A binder for this site on the carrier domain-containing protein from Alphaproteobacteria has a mixed surface to deal with: it is mostly helical, with hydrophobic side chains lying next to charged and polar ones. Covering the former sheds water favorably, while burying the latter without partners costs energy.

The target sequence: MRSYAKQIRWSLMVEISDIRDVLKSLESLKGVVDTLSDDDDLFEKGLDSFGSVQLMLALEERFDIEFPDSALGRRSFSTIRIIRDTVAGLRQQEAA

The starting binder, a 123-residue nanobody: EVQLVESGGGVVQPGGSLRLSCAASGFSFSRYLMYWYRQAAGIERELIASIAVFGFIEYVDSVKGRFTISRDNSENTMYLQMNSLRAEDTGLYYCAALNYRNIYKPGAKLDYWGQGTLVTVSS

Folding the sequences together gives this model.
């Protein structure tokens, strides 16, 4: 059983590097992740239709979350920073 | 119950325009890739346009520049704006849906199909 206090802290500490690790697992982006800034638009940098679905599924599995319908859009997945913030927010909602 | 209901078909002269709608219910629309297919008499049903969960759009060459697919997730509706219509565009137009979790399954079997709406382009 995870301690309540530790779960909250880890949920709030979803790191940019955690998101970068997920992106590196995607075939379409793995060669360019190290050159991306946290605020580069991933869709402009090569994230395609197949890669977008892979990214969403990989994030759900890695962080044990389910994206709500309201988050299923380009805005929620457009940059590494936005992805980190979205995932952290969803983990905080589930911990509450 | 899942439903896909197409509307907007009709008779139009060559060069004319029609706007098709596909109203969806009974499933989480925003989680589905959406497709327009058409079928002319005596021919297999063909994919003509698709719009993915994140808005990626694809067209077959024969409709590029003339047709525009879009979706409104708040209205659970997909659209097809058809301009510069030609006689060869005549056919039954279907919408279809595929859950994003099924995109990896072989065989290209889509989860849901509508009943179709008839488009006739004739002078």
């Amino acid at each position: 059983m995870r301690s309540y206090a530790k779960q909250i802290r880890w949920s709030l500490m979803v790191e940019i590097s955690d998101i970068r690790d997920v992106l590196k697992s995607l075939e379409s982006l793995k060669g360019v992740v190290d050159t991306l800034s946290d605020d580069d638009d991933l869709f402009e940098k090569g994230l395609d239709s197949f890669g977008s679905v892979q990214l969403m599924l990989a994030l759900e599995e890695r962080f044990d979350i389910e994206f709500p319908d309201s988050a299923l859009g380009r805005r929620s997945f457009s940059t590494i920073r936005i992805i980190r913030d979205t995932v952290a927010g969803l983990r905080q909602q589930e911990a509450a | 119950e899942v439903q896909l209901v197409e509307s907007g078909g009709g008779v139009v002269q060559p060069g004319g325009s029609l706007r098709l709608s596909c109203a969806a219910s009974g499933f989480s629309f925003s989680r589905y890739l959406m497709y327009w297919y058409r079928q002319a008499a005596g021919i297999e049903r063909e994919l003509i346009a698709s719009i993915a969960v994140f808005g990626f759009i694809e067209y077959v060459d024969s409709v590029k520049g003339r047709f525009t697919i879009s979706r409104d997730n708040s209205e659970n509706t997909m659209y097809l704006q058809m301009n510069s219509l030609r006689a060869e565009d005549t056919g039954l137009y279907y919408c279809a849906a595929l859950n994003y979790r099924n995109i990896y399954k072989p065989g290209a079997k889509l989860d849901y199909w509508g009943q179709g709406t008839l488009v006739t382009v004739s002078s």

All structures and binding effects here were computed, and only experiments could confirm them. Numbering runs sequentially along each chain rather than following an antibody scheme.

With Arg101Ile in place in CDR3, the binder was predicted to underperform the starting design. The arginine had rested against target Leu57 and formed a salt bridge with Glu60, whereas the variant had no reliable pose. Losing the charge pair was a plausible cause, and Arg101 stayed.

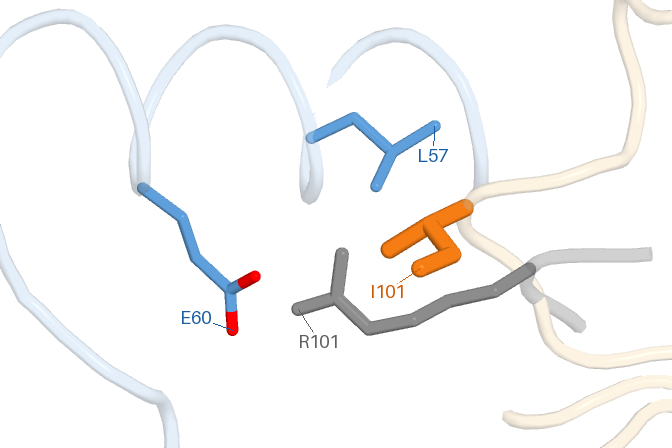
Arg101Ile beside target Leu57 and Glu60, with the old side chain gray, the new one orange and target residues blue. Throughout, dashed lines are the polar contacts of just the one model drawn; the text follows the consensus of the predictions, so the two can differ.

The bottom line on Phe54Leu, in CDR2, was improved predicted binding. Leucine kept target Ser52, Met56, Gly73 and Phe77 and added Phe43, giving up Leu72 and Arg74, including a backbone hydrogen bond to the latter. Among shifts elsewhere, binder Arg31 gained a salt bridge to target Glu66. The smaller hydrophobe probably fitted this pocket better, and the variant became the current lead.

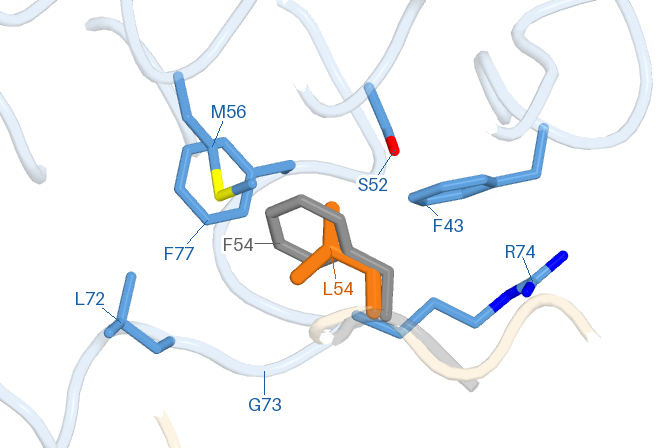
Phe54Leu among target Phe43, Met56, Leu72 and Phe77.

Leu54Pro: a far worse binder, by prediction. Leucine's pocket contacts gave way to an uncertain pose. Proline reaches less far and constrains the backbone, either of which could have spoiled the fit.

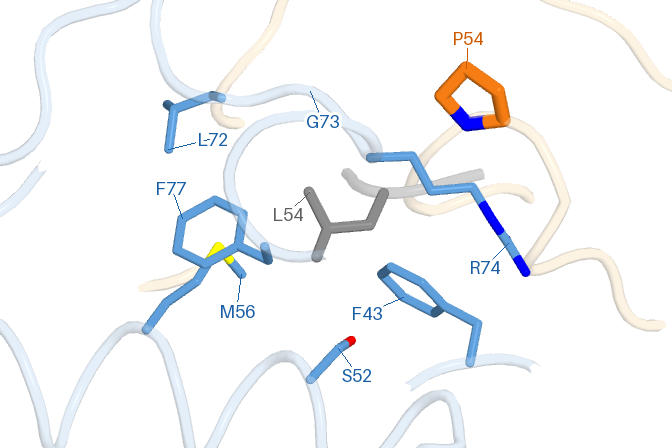
Leu54Pro laid onto the earlier design's pose, near target Phe43, Met56 and Phe77.

What Ala52Leu produced, also in CDR2, was weaker modelled binding. Alanine had only grazed target Ser49, while leucine pressed against it. Extra hydrocarbon beside a small polar residue may have brought more crowding than useful burial.

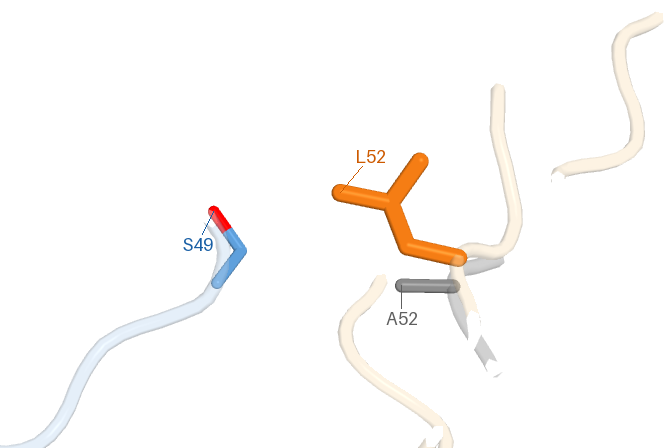
Ala52Leu next to target Ser49.

The next step examined Val53Tyr in the binder's CDR2, and predicted binding was greatly diminished. Valine had leaned on target Met56, but the tyrosine variant could not be placed reliably. There was perhaps no room for a large ring.

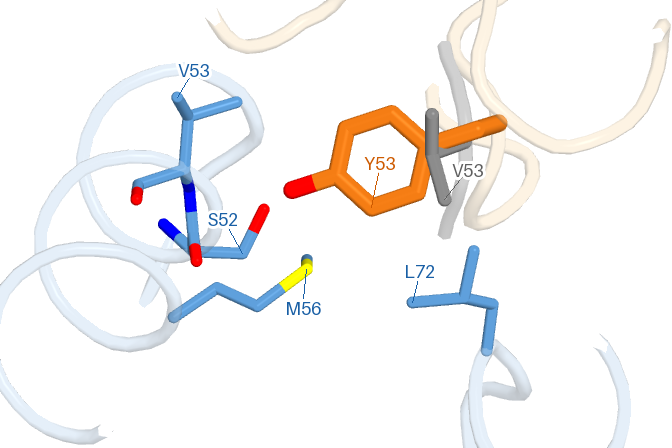
Binder Val53Tyr facing target Ser52, Val53, Met56 and Leu72.

With Ser28Asn in CDR1, the binder was expected to fall behind the current lead. Both side chains hydrogen-bonded to target Asp69, so the cost may have been indirect: binder Leu54 lost target Phe43, and binder Tyr100 lost target Leu72.

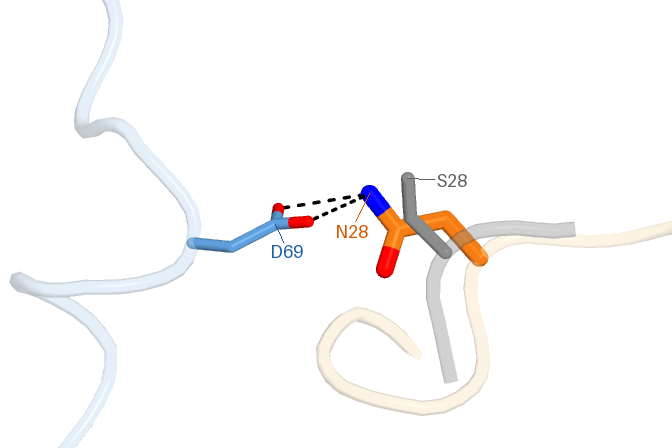
Ser28Asn beside target Asp69.

For Tyr100Asn in CDR3, the verdict was much poorer computed binding. Tyrosine had covered target Met56, Leu57, Glu60 and Leu72 while hydrogen-bonding to Glu60. No dependable pose emerged with asparagine, which was presumably too short and polar to do both jobs.

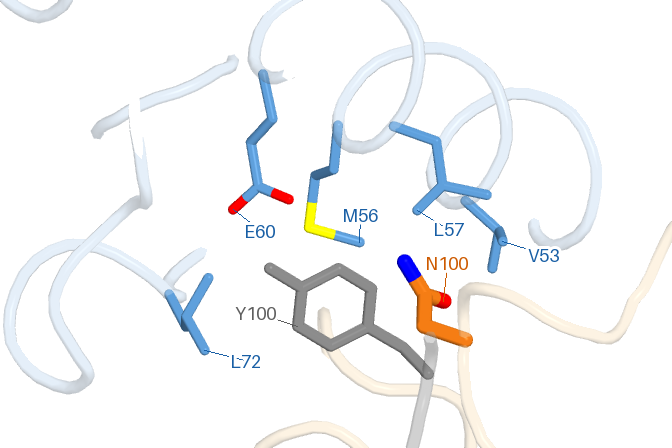
Tyr100Asn with target Met56, Leu57, Glu60 and Leu72.

Phe56Trp, in CDR2: a worse predicted binder. Tryptophan retained target Phe43, Leu47, Asp48 and Ser49 but lost Ser52. The larger ring found no new partner and may have sat less comfortably against this stretch.

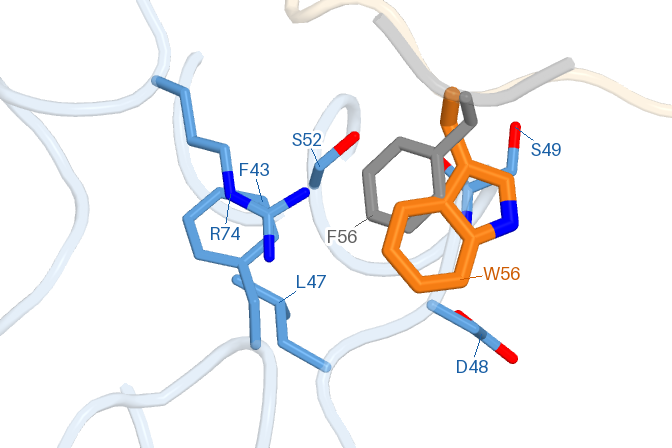
Phe56Trp against target Phe43, Leu47, Asp48, Ser49 and Ser52.

Arg31Lys, in CDR1, produced essentially unaltered binding in the model. Lysine kept target Leu72 but lost arginine's salt bridges to Glu66 and Asp69 and its hydrogen bond to the Phe67 backbone. The contacts did not explain this tolerance, though polar bonds competing with water often contribute little. The current lead kept arginine.

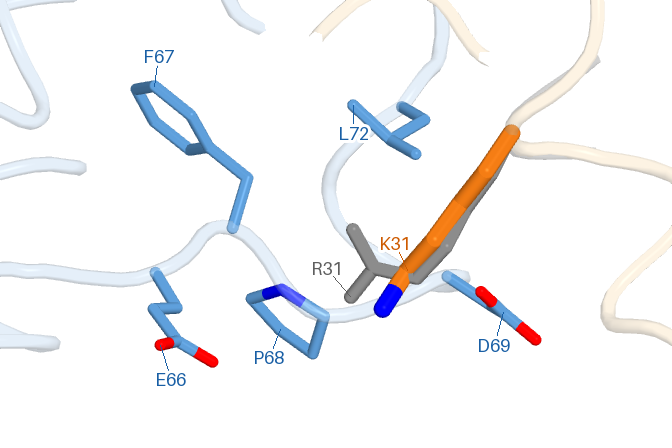
Arg31Lys near target Glu66, Phe67, Asp69 and Leu72.

Next came Tyr104Phe in CDR3, and predicted binding was enhanced by it. The ring stayed on target Gln54 and Leu57 and traded Phe50 for target Val53, while binder Phe56 lost target Leu47. Removing the hydroxyl likely suited this largely nonpolar helix face. The edit joined Leu54 in the current lead.

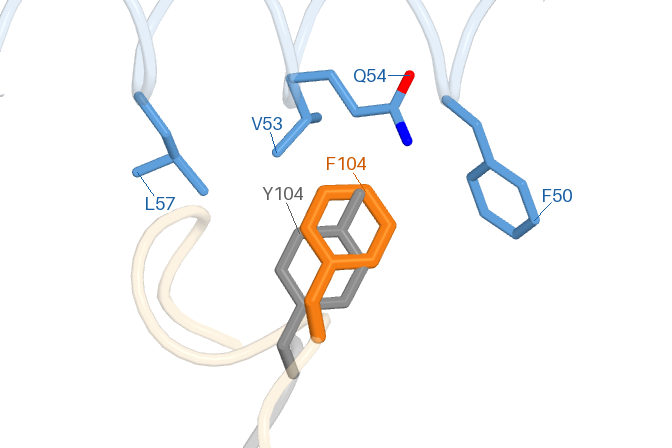
Tyr104Phe over target Phe50, Val53, Gln54 and Leu57.

With Tyr100His in place, the binder was predicted to trail the current lead badly. Tyrosine's broad packing and its hydrogen bond to target Glu60 gave way to an unresolved binding mode. A smaller, more polar ring apparently could not stand in for it.

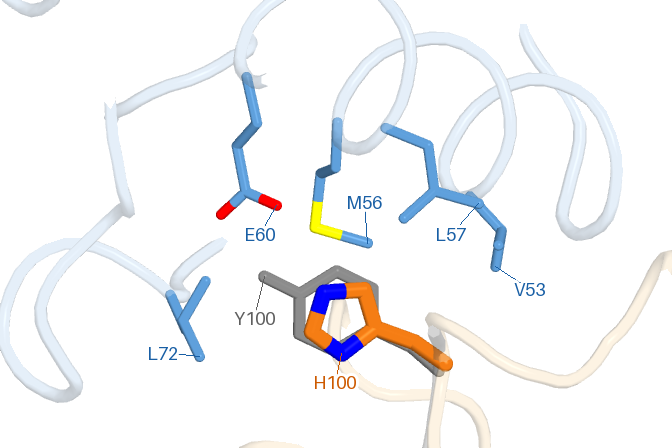
Tyr100His with target Val53, Met56, Leu57, Glu60 and Leu72.

The bottom line on Leu54Asp was far poorer expected binding. Leucine had nestled among target Phe43, Met56, Gly73 and Phe77, and aspartate yielded no trustworthy pose. The two are similarly branched, which pointed to the cost of burying a charge.

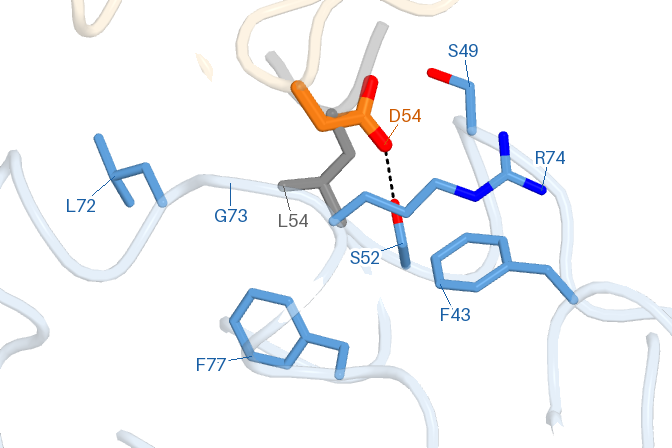
Leu54Asp among target Phe43, Leu72, Gly73 and Phe77.

Ile103Phe, in CDR3: a better binder, as computed. Isoleucine had touched only target Val53, whereas phenylalanine also reached Phe50. Binder Leu33, Leu54 and Phe56 picked up target Val53, Ser52 and Leu47, respectively, suggesting that the added aromatic contact helped seat the wider interface. This edit was carried forward too.

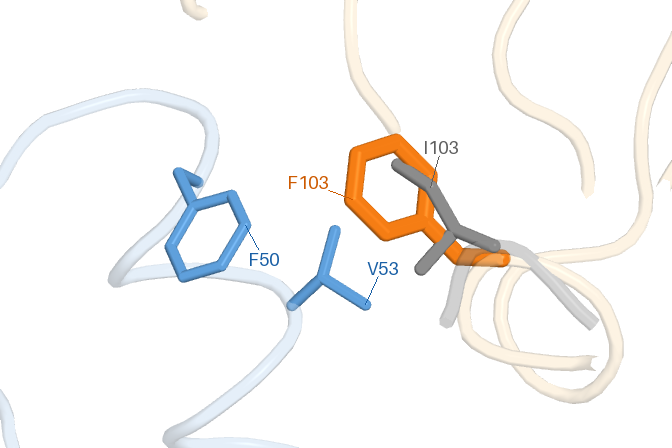
Ile103Phe against target Phe50 and Val53.

What Phe104Tyr produced, by restoring the hydroxyl, was weaker predicted binding. Both rings contacted target Phe50, Val53, Gln54 and Leu57, so the contacts offered no explanation. The result did agree with the earlier comparison, consistent with a penalty for stripping water from the hydroxyl.

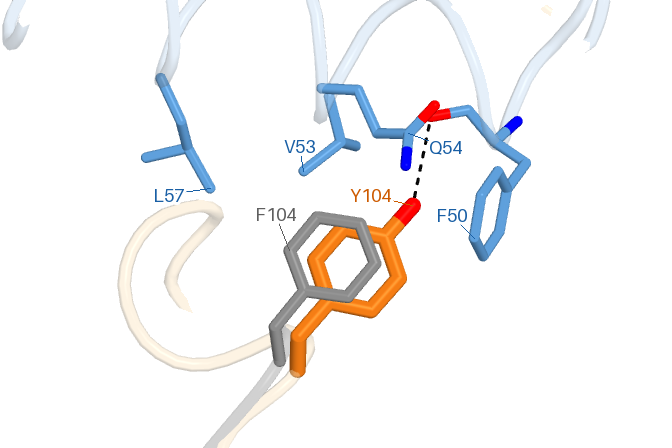
Phe104Tyr over target Phe50, Val53, Gln54 and Leu57.

Another step examined Ser28Arg, which left modelled binding about the same. Serine by then only brushed target Asp69, and arginine formed a salt bridge with it. Desolvating and ordering a long side chain may have cancelled the gain, and serine stayed.

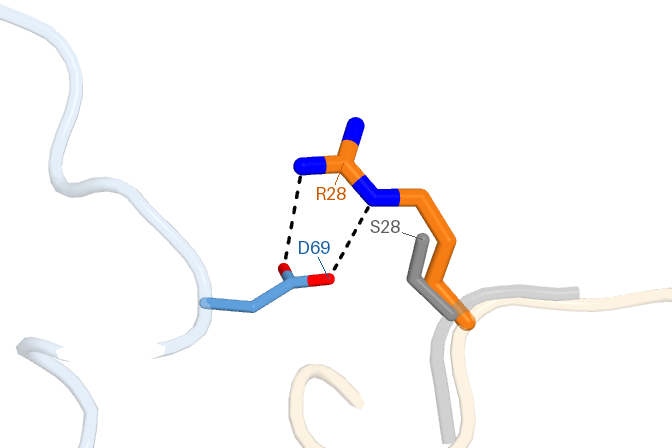
Ser28Arg beside target Asp69.

Carrying Phe104Ile, the binder underperformed the current lead in the prediction. Isoleucine held target Phe50, Val53 and Leu57 but missed Gln54. Amid gains and losses elsewhere, binder Tyr100 stopped packing against target Glu60 and Leu72. A flat ring seemed to serve better than a branched hydrophobe.

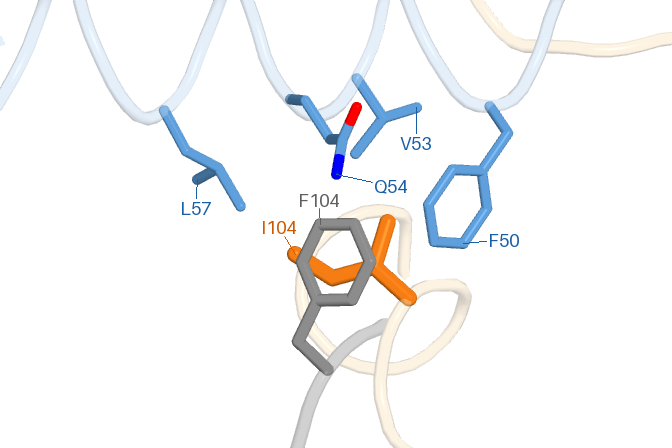
Phe104Ile facing target Phe50, Val53, Gln54 and Leu57.

The verdict on Phe56Leu was that computed binding was practically unaffected. Leucine kept target Phe43, Asp48 and Ser49 while releasing Leu47 and Ser52, so a smaller hydrophobe appeared sufficient. The current lead retained phenylalanine.

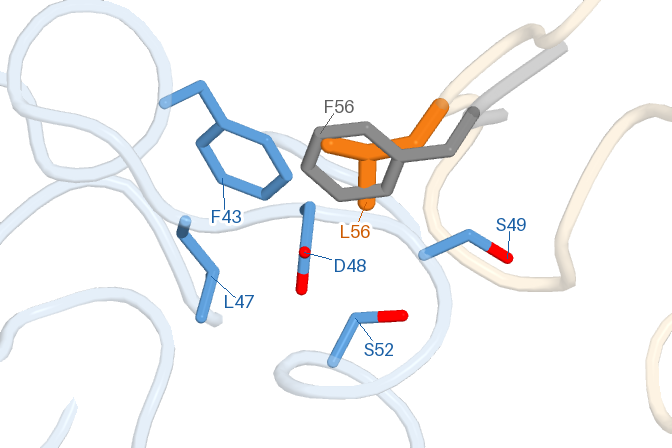
Phe56Leu against target Phe43, Leu47, Asp48, Ser49 and Ser52.

Leu54Trp: a much worse binder, by prediction. Tryptophan kept target Ser52, Met56 and Phe77 but lost Phe43, Leu72 and Gly73, and binder Tyr100 also came off target Leu72. The indole was probably too bulky for the pocket, and leucine stayed.

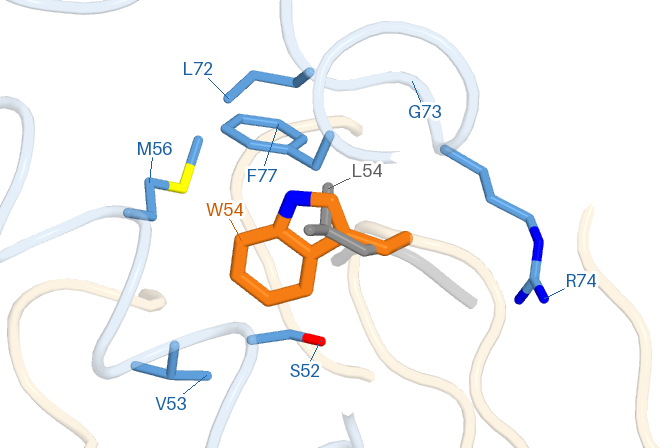
Leu54Trp among target Ser52, Met56, Leu72, Gly73 and Phe77.

The best design of the series combined Phe54Leu, Ile103Phe and Tyr104Phe. It was predicted to bind far better than the start, with a confidently modelled interface.

Its sequence: EVQLVESGGGVVQPGGSLRLSCAASGFSFSRYLMYWYRQAAGIERELIASIAVLGFIEYVDSVKGRFTISRDNSENTMYLQMNSLRAEDTGLYYCAALNYRNFFKPGAKLDYWGQGTLVTVSS

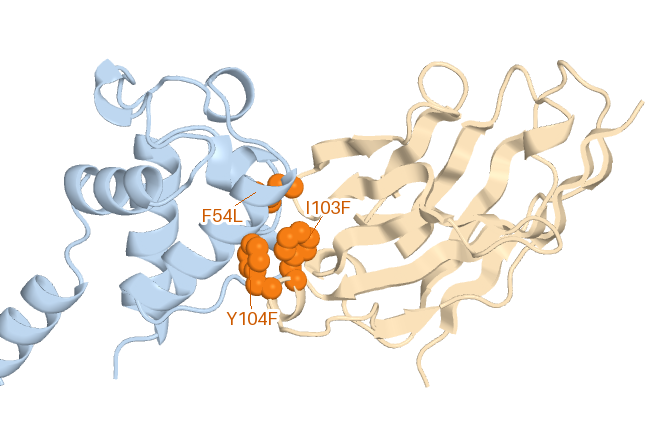
The whole final complex, with the target pale blue, the binder pale orange and the side chains that differ from the start as orange spheres.

Taken together, the predictions favored well-sized hydrophobes in CDR2 and CDR3. Binder position 54 did best with leucine in the pocket around target Phe43, Met56 and Phe77, and position 56 accepted phenylalanine or leucine. Phenylalanines at binder 103 and 104 suited the helix face bearing target Phe50, Val53 and Leu57. Binder Tyr100 and Arg101, both engaging target Glu60, were worth keeping, whereas adding or removing salt bridges near target Asp69 made little difference.

On the binder, the predictions argued against extra bulk at 52, 53 and 56, against proline, aspartate or aromatics at 54, and against smaller polar residues at 100. They also disfavored asparagine at 28, isoleucine at 101, and either a hydroxyl or loss of the ring at 104.